# Mutating a nanobody against a Campylobacterales baseplate assembly protein

The nanobody covered a surface made of one face of a helix and the exposed edge of a neighbouring strand, mixing charged side chains with aromatic and aliphatic ones. That surface belonged to a baseplate assembly protein from Campylobacterales, possibly a single domain of it. Every structure and every statement about binding here came from computation, with nothing measured.

Target sequence: MKTYQASLEESLKRILETPLGSRVMLPEFGSKLYLLIDRKLDESFKLDFYRYVAEAVEKWEKRIKIERVVLEEVLDSKISYTLYFTNNSSFNGVLNV

Starting nanobody, a VHH of 125 residues: DVQLVESGGGLVNPGGSLRLSCAASGRTISDSTMGWFRQAPGKEREFVVAIYRSIEMGDAVSLEGRFTISRDNAKNTVYLQINSLRPEDTAVYYCASTRSGGGDYGLRLSDMDYWGQGTLVTVSS

Predicted starting complex, target first:
Amino acid sequence: MKTYQASLEESLKRILETPLGSRVMLPEFGSKLYLLIDRKLDESFKLDFYRYVAEAVEKWEKRIKIERVVLEEVLDSKISYTLYFTNNSSFNGVLNV
Amino acid sequence: DVQLVESGGGLVNPGGSLRLSCAASGRTISDSTMGWFRQAPGKEREFVVAIYRSIEMGDAVSLEGRFTISRDNAKNTVYLQINSLRPEDTAVYYCASTRSGGGDYGLRLSDMDYWGQGTLVTVSS
Repeated sequence: MKTYQASLEESLKRILETPLGSRVMLPEFGSKLYLLIDRKLDESFKLDFYRYVAEAVEKWEKRIKIERVVLEEVLDSKISYTLYFTNNSSFNGVLNV
Repeated sequence: DVQLVESGGGLVNPGGSLRLSCAASGRTISDSTMGWFRQAPGKEREFVVAIYRSIEMGDAVSLEGRFTISRDNAKNTVYLQINSLRPEDTAVYYCASTRSGGGDYGLRLSDMDYWGQGTLVTVSS
């Protein structure tokens, strides 16, 4: 039996950075964050961002529970964000748009 | 049907704090996304912060300690704590809710099925 566990950080990066449908053997894996690329940075964008992150992480990463999703900054076509978890840890991510 | 009633608005000095309440009736809100929106005079209604189950969602300006959303499921009520109030926070604040069930992560204005009547927050300058 093969067993291994990706680190929490590795797992979160894979979940958030993998476009839905891009994995042939598991097309439902990933997130909708890719839909934000080239979109106008308005309220609709921000709301979709929060939704896509929460949905994907809650579905695929069972080792942690998100307490807070924070959009930090949009600068130079990059979106910086932070996820805070109930165990007092956090994850800093960047989305290229 | 669901009714949302906001309260707690008022006139405050800059730097002050307010706690807004949104009492829900007609159904339990525990499985709904609850959000606070605001509309300043002459502006479009804008998103402030939301909570889904126990997950707070918002941008850094909102969540960097000025705006905190919380939920008390026993009282079927959502709260918005606003600290370090500034004149630009003057607006009518609205509580909004999605219907419960799957796909309840919607935070757009069009995703909100129920709205309160609003509560006015005025920050003097």

Residues are numbered sequentially along each chain, without an antibody numbering scheme. In the starting model, the binder's CDR2 ran beside the target strand, its backbone hydrogen bonding to target Glu67, Val69 and Leu71. CDR3 lay over the helix, near target Leu47, Tyr50 and Arg51. A script chose the mutations, and each variant was compared with its parent, the best design up to that point.

## Variant 1: M57F

M57F in CDR2 left predicted affinity essentially unchanged. Binder Met57 had rested against target Tyr50 and Val69, between helix and strand. Phenylalanine kept those contacts and also reached target Ala54, while binder Val61 met target Glu72. The site apparently had room for a ring but offered no net reward for it. Met57 was kept.

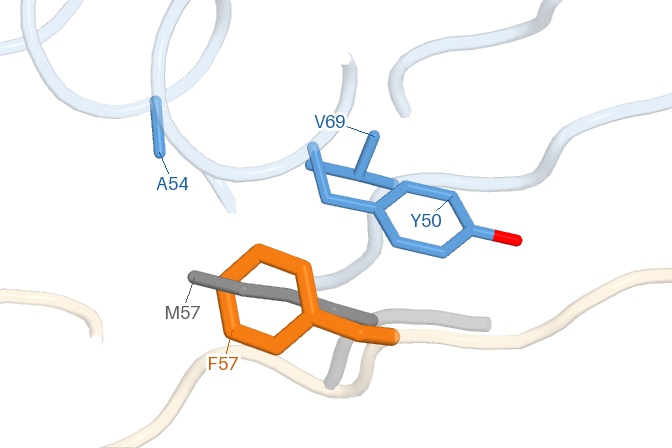
M57F with target Tyr50, Ala54 and Val69, showing the old side chain in gray, the new one in orange and the target residues in blue. These views use one predicted model apiece and draw its polar contacts as dashes; the discussion ignores those that don't recur across predictions.

## Variant 2: Y52W and E56Q

Together, the CDR2 mutations Y52W and E56Q were predicted to stabilize the complex. Binder Tyr52 had only grazed target Glu58, whereas the larger tryptophan lay against Ala54 and Glu55 on the target helix. Gln56 gave up the salt bridge from Glu56 to target Arg68, but stayed against that arginine and preserved the backbone hydrogen bonds to target Glu67 and Val69.

The pose shifted as well. Binder Ile55 gained contact with target Glu58 and Arg68, and binder Glu64 hydrogen bonded to target Tyr84. Binder Asp59 lost its salt bridge to target Lys46, and binder Tyr105 left target Arg51 and Ala54. Better coverage of the helix by the indole ring was a plausible benefit, but this variant could not separate the mutations. Both went into the new parent.

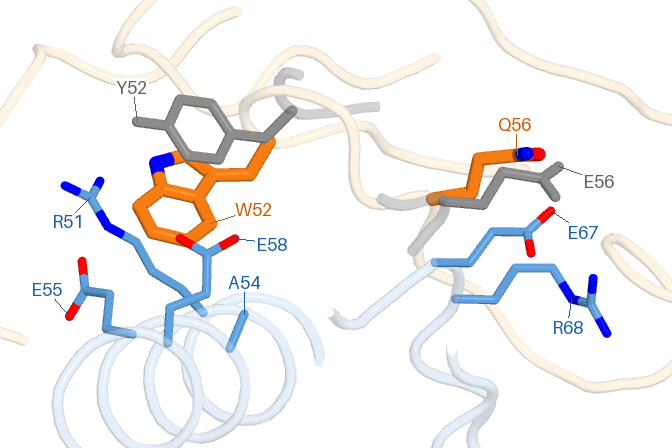
Y52W and E56Q with target Arg51, Ala54, Glu55, Glu58, Glu67 and Arg68.

## Variant 3: G101Q

Predicted affinity held about level with G101Q in CDR3. Neither the glycine nor the glutamine made lasting contact with the target. Elsewhere, binder Ala60 gained contact with target Glu72, and the bond from binder Glu64 to target Tyr84 disappeared. The added side chain seemed to have no partner, and the mutation was not retained.

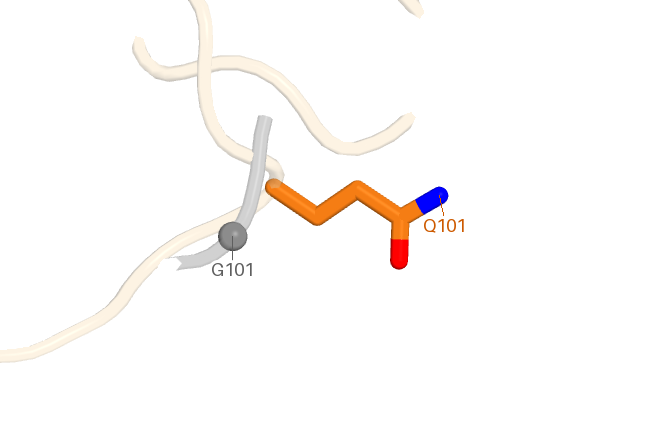
G101Q, with the old binder laid onto the new pose and no target residue near enough to draw.

## Variant 4: I55E

I55E in CDR2 was predicted to destabilize the complex severely. Binder Ile55 had nestled against target Glu58, Ile66 and Arg68. The variant could not be placed reliably on the target, so its contacts were unknown. A carboxylate there would probably have been poorly suited to nonpolar Ile66 and repelled by Glu58. The parent stayed.

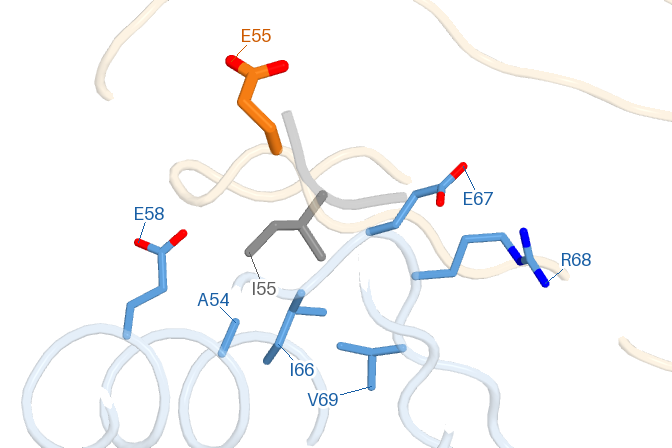
I55E laid onto the earlier design's pose, with target Glu58, Ile66 and Arg68 among the residues drawn.

## Variant 5: M57L

With M57L, predicted affinity fell. In this parent, binder Met57 touched target Tyr50, and leucine touched both Tyr50 and Val69. The pose moved, restoring the salt bridge from binder Asp59 to target Lys46 and bringing binder Leu107 against target Leu47 and Tyr50, while binder Glu64 lost its bond to target Tyr84.

These contacts did not readily explain the decline. Since phenylalanine had been tolerated, leucine's forked shape may have mattered more than its bulk. Methionine remained.

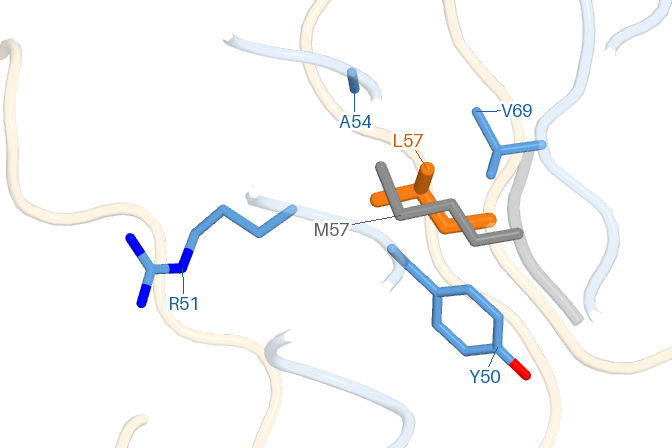
M57L with target Tyr50, Arg51, Ala54 and Val69.

## Variant 6: D59Y

Predicted affinity dropped sharply for D59Y in CDR2. Binder Asp59 had made a backbone hydrogen bond to target Tyr50, in the middle of the segment that paired with the target strand. No trustworthy model of the new complex emerged. Exchanging a short acid for a large ring may have disturbed that segment, though the cause could not be seen. The variant was discarded.

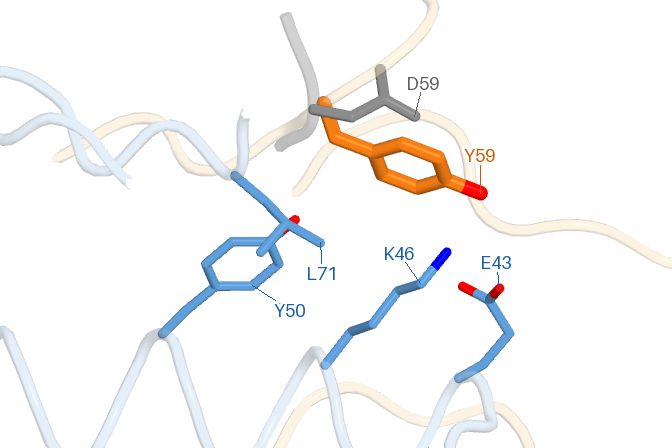
D59Y laid onto the earlier design's pose, with target Glu43, Lys46, Tyr50 and Leu71.

## Variant 7: I55F

I55F was predicted to weaken the complex greatly. As with glutamate, the placement of the binder became uncertain, leaving no dependable contacts to compare with those of Ile55 against target Glu58, Ile66 and Arg68. Hydrophobicity alone therefore seemed insufficient. Both substitutions were consistent with a site that needed a compact nonpolar side chain, and isoleucine was kept.

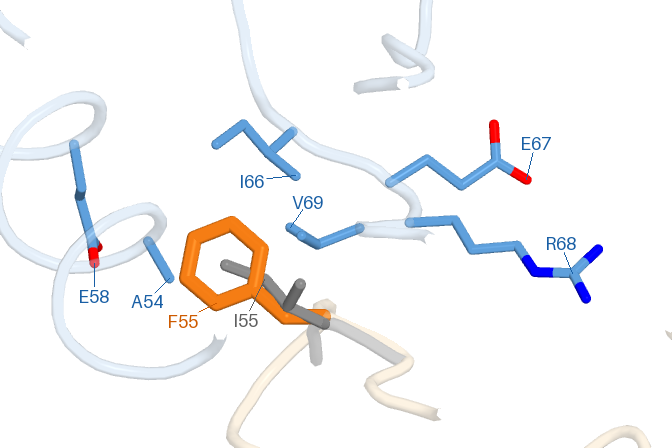
I55F with target Ala54, Glu58, Ile66, Glu67, Arg68 and Val69.

## Variant 8: D31Y

D31Y in CDR1 made no appreciable difference to predicted affinity. Binder Asp31 had only brushed target Arg51, and tyrosine found no consistent partner. In this parent there was apparently little to lose at the position, and the ring added nothing. The parent was unchanged.

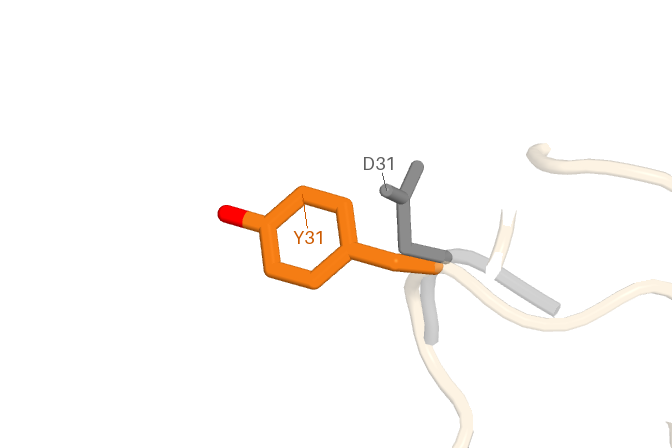
D31Y, with no target residue close enough to be drawn.

## Variant 9: D59G

D59G brought a steep fall in predicted affinity. The binder had no well-defined position on the target, so the fate of the backbone bond from Asp59 to target Tyr50 was unknown. Because both removing and enlarging the side chain had been costly, crowding could not be the whole explanation. Aspartate may have supported the local backbone shape or supplied useful charge near target Lys46. It stayed in place.

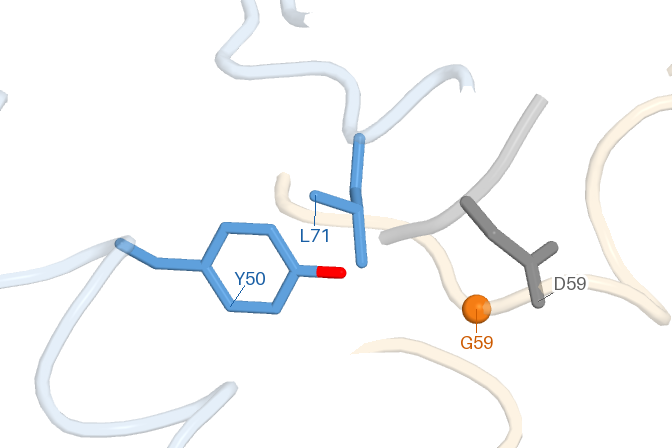
D59G laid onto the earlier design's pose, with target Tyr50 and Leu71.

## Variant 10: D111S

Predicted affinity rose with D111S in CDR3. Aspartate and serine alike made only glancing contact with target Ser44, and the visible gain lay elsewhere, where binder Trp52 now also met target Arg51. Removing a negative charge near the part of the helix carrying target Glu43 and Asp48 may have helped, but the local contacts did not establish a reason. This variant became the parent.

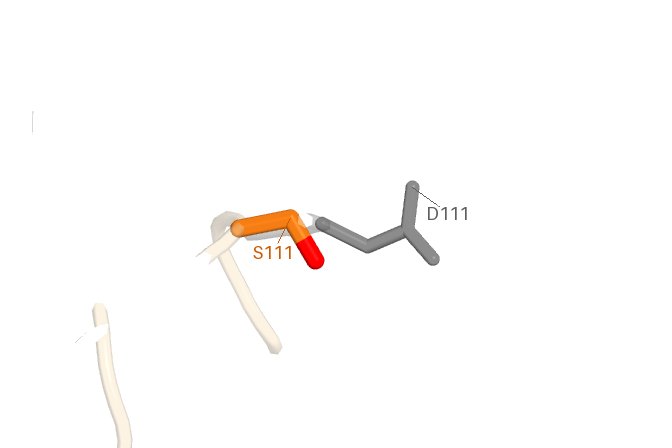
D111S, with no target residue within drawing range.

## Variant 11: Q56R

Q56R was predicted to destabilize the complex. Binder Arg56 kept the backbone hydrogen bonds to target Glu67 and Val69 and still lay against target Arg68, but it now put positive charge beside positive charge. Binder Trp52 also lost target Arg51, and binder Tyr105 lost a contact with target Lys32. Repulsion from Arg68 was a likely contributor, and Gln56 was retained.

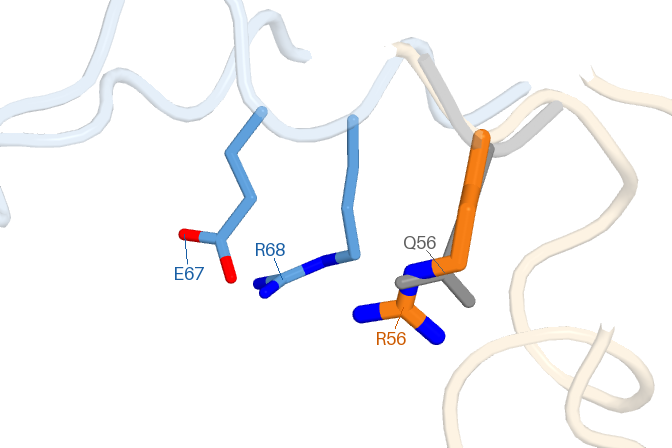
Q56R with target Glu67 and Arg68.

## Variant 12: R53N

R53N in CDR2 lowered predicted affinity. Binder Arg53 had formed a salt bridge with target Glu58, which the shorter, neutral asparagine scarcely reached. The contact between binder Tyr105 and target Lys32 also disappeared. The result suggested that this site needed arginine's reach, its charge or both, and the mutation was dropped.

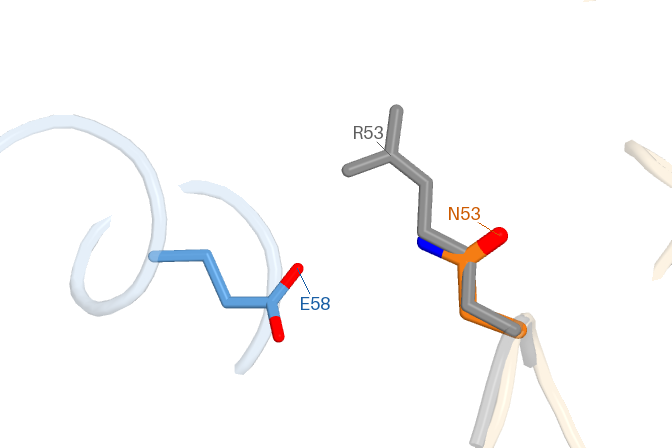
R53N with target Glu58.

## Variant 13: Q56D

A large loss of predicted affinity followed Q56D. The backbone bonds to target Glu67 and Val69 survived, but binder Asp56 neither lay against target Arg68 as glutamine had nor formed a salt bridge with it. New contacts from binder Asp59 to target Lys46 and from binder Leu63 to Arg68 did not compensate.

Opposite charge was evidently not enough. Aspartate may have been too short to lie along the arginine, and it is also generally less suited to a strand than glutamine. The parent stood.

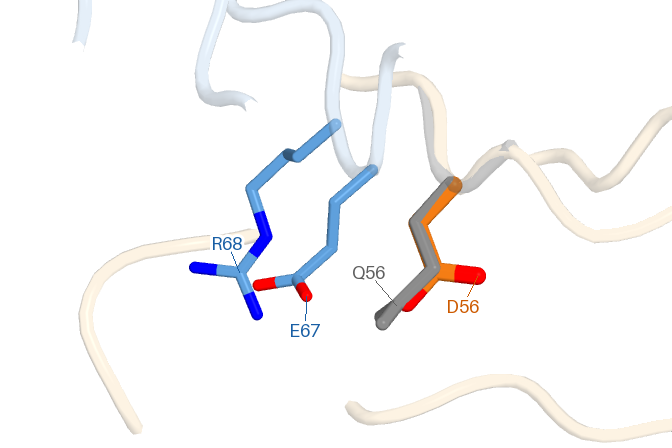
Q56D with target Glu67 and Arg68.

## Variant 14: W52F and Q56E

Combining W52F with Q56E was predicted to destabilize the complex strongly. Binder Trp52 had spanned target Arg51, Ala54 and Glu55, while phenylalanine retained only Arg51. Binder Glu56 kept the backbone bonds and the contact with target Arg68, without recovering the salt bridge of the starting design.

Binder Asp59 again paired with target Lys46, and binder Glu64 was no longer close to the like charge of target Glu72. Reduced coverage of the helix was a plausible cause of the decline, although the two mutations were not separated. Neither was carried forward.

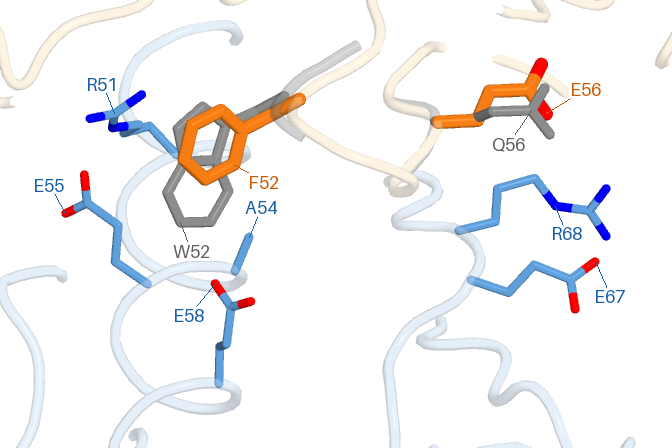
W52F and Q56E with target Arg51, Ala54, Glu55, Glu58, Glu67 and Arg68.

## Variant 15: R108K

Predicted affinity fell with R108K in CDR3. Binder Arg108 had lain against Arg39 in a target loop despite their shared charge, whereas lysine made no persistent target contact. The flat guanidinium groups of arginines can stack, which a lysine amine cannot reproduce, so shape may have mattered here. Arg108 was kept.

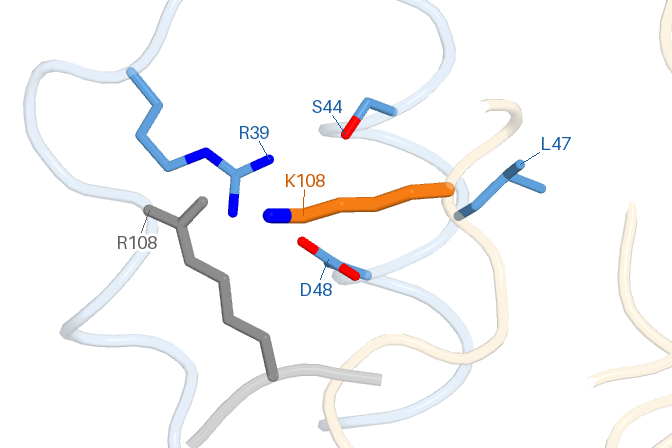
R108K, with the old binder laid onto the new pose, beside target Arg39, Ser44, Leu47 and Asp48.

## Variant 16: W52Y

The reversion W52Y cut predicted affinity substantially. Tryptophan's contacts with target Arg51, Ala54 and Glu55 vanished, and tyrosine formed no stable replacement. Binder Thr33 lost a hydrogen bond to Arg51, and binder Glu64 again moved away from target Glu72.

This variant isolated position 52 and showed that tryptophan mattered in this parent. Together with the phenylalanine model, it suggested that a single ring was too small to span this patch of helix. Trp52 remained.

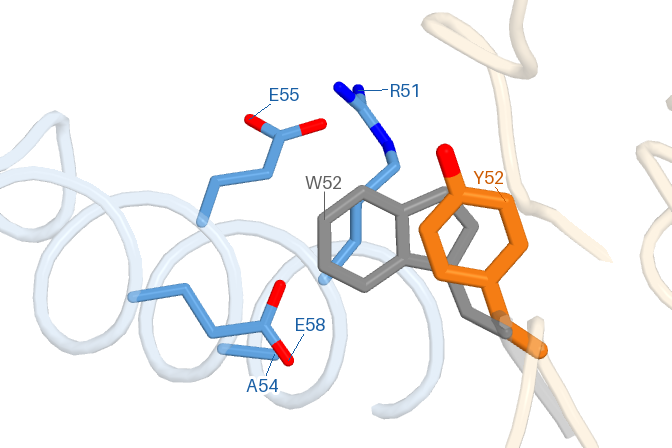
W52Y with target Arg51, Ala54, Glu55 and Glu58.

## Variant 17: L109Y

L109Y in CDR3 was predicted to stabilize the complex. Binder Leu109 had made a backbone hydrogen bond to target Asp48. Tyr109 lacked that bond and instead rested against target Arg39. An aromatic face can interact favorably with a guanidinium group, which may have outweighed the lost bond. The variant became the new parent.

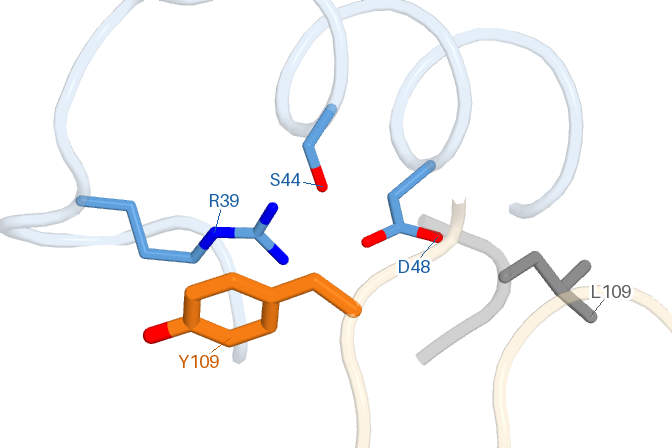
L109Y, with the old binder laid onto the new pose, beside target Arg39, Ser44 and Asp48.

## Variant 18: D31I and G103T

Predicted affinity fell steeply when D31I in CDR1 was paired with G103T in CDR3. In this parent, binder Asp31 held target Arg51 through a salt bridge and a backbone hydrogen bond, while isoleucine had no lasting target contact. Binder Gly103 had skimmed target Asp48, and threonine only skimmed Arg51. Binder Trp52 lost its contact with Arg51 too.

Releasing that arginine was a plausible cause, and the earlier tolerance of D31Y had come when Asp31 was hardly engaged. However, threonine could also have constrained CDR3, so neither mutation could be blamed alone. Both were rejected.

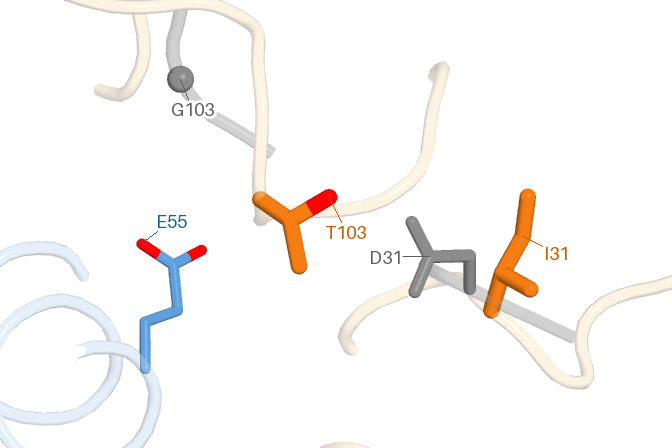
D31I and G103T, with the old binder laid onto the new pose and target Glu55 drawn.

## The final design

The best design was variant 17, carrying Y52W, E56Q, L109Y and D111S. Its predicted affinity was far higher than that of the starting nanobody, and its interface was modelled with confidence.

Final sequence: DVQLVESGGGLVNPGGSLRLSCAASGRTISDSTMGWFRQAPGKEREFVVAIWRSIQMGDAVSLEGRFTISRDNAKNTVYLQINSLRPEDTAVYYCASTRSGGGDYGLRYSSMDYWGQGTLVTVSS

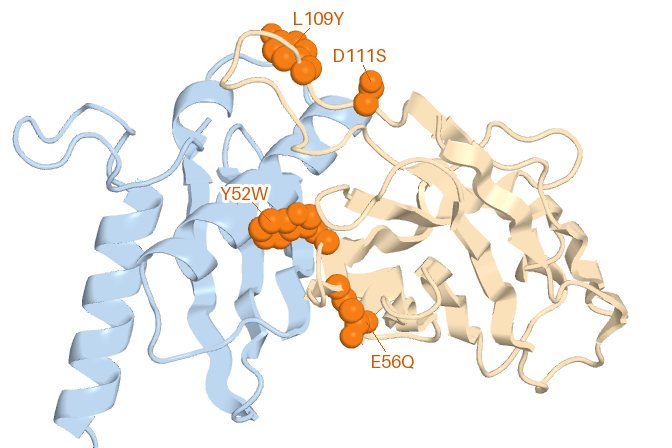
The whole final complex, with the target in pale blue, the binder in pale orange and side chains that differ from the start as orange spheres.

## What the predictions favored on this target

Along the target strand, the models favored backbone pairing of binder Gln56, Gly58 and Ala60 with target Glu67, Val69 and Leu71. The side chains in this segment mattered too. Position 55 favored compact, nonpolar isoleucine against target Ile66, and position 56 favored long, neutral glutamine beside target Arg68. Position 57 accepted methionine or phenylalanine against target Tyr50, while position 59 favored aspartate.

On the helix, the predictions favored a broad tryptophan ring at binder position 52 across target Arg51, Ala54 and Glu55. Salt bridges flanked it, from binder Arg53 to target Glu58 and from binder Asp31 to target Arg51, though the value of the latter was never isolated.

In CDR3, they favored tyrosine at 109 against target Arg39, neutral serine over aspartate at 111, and arginine over lysine at 108, although Arg108 was not among the final contacts. Binder Ser110 hydrogen bonded to target Ser44 and Asp48, and binder Met112 covered target Leu47, but neither was mutated.

The predictions argued against smaller rings at 52, asparagine at 53, glutamate or phenylalanine at 55, arginine or aspartate at 56, leucine at 57, and tyrosine or glycine at 59. Extra contacts alone did not guarantee higher predicted affinity, and larger side chains that found no partner, as in G101Q and D31Y, brought no gain.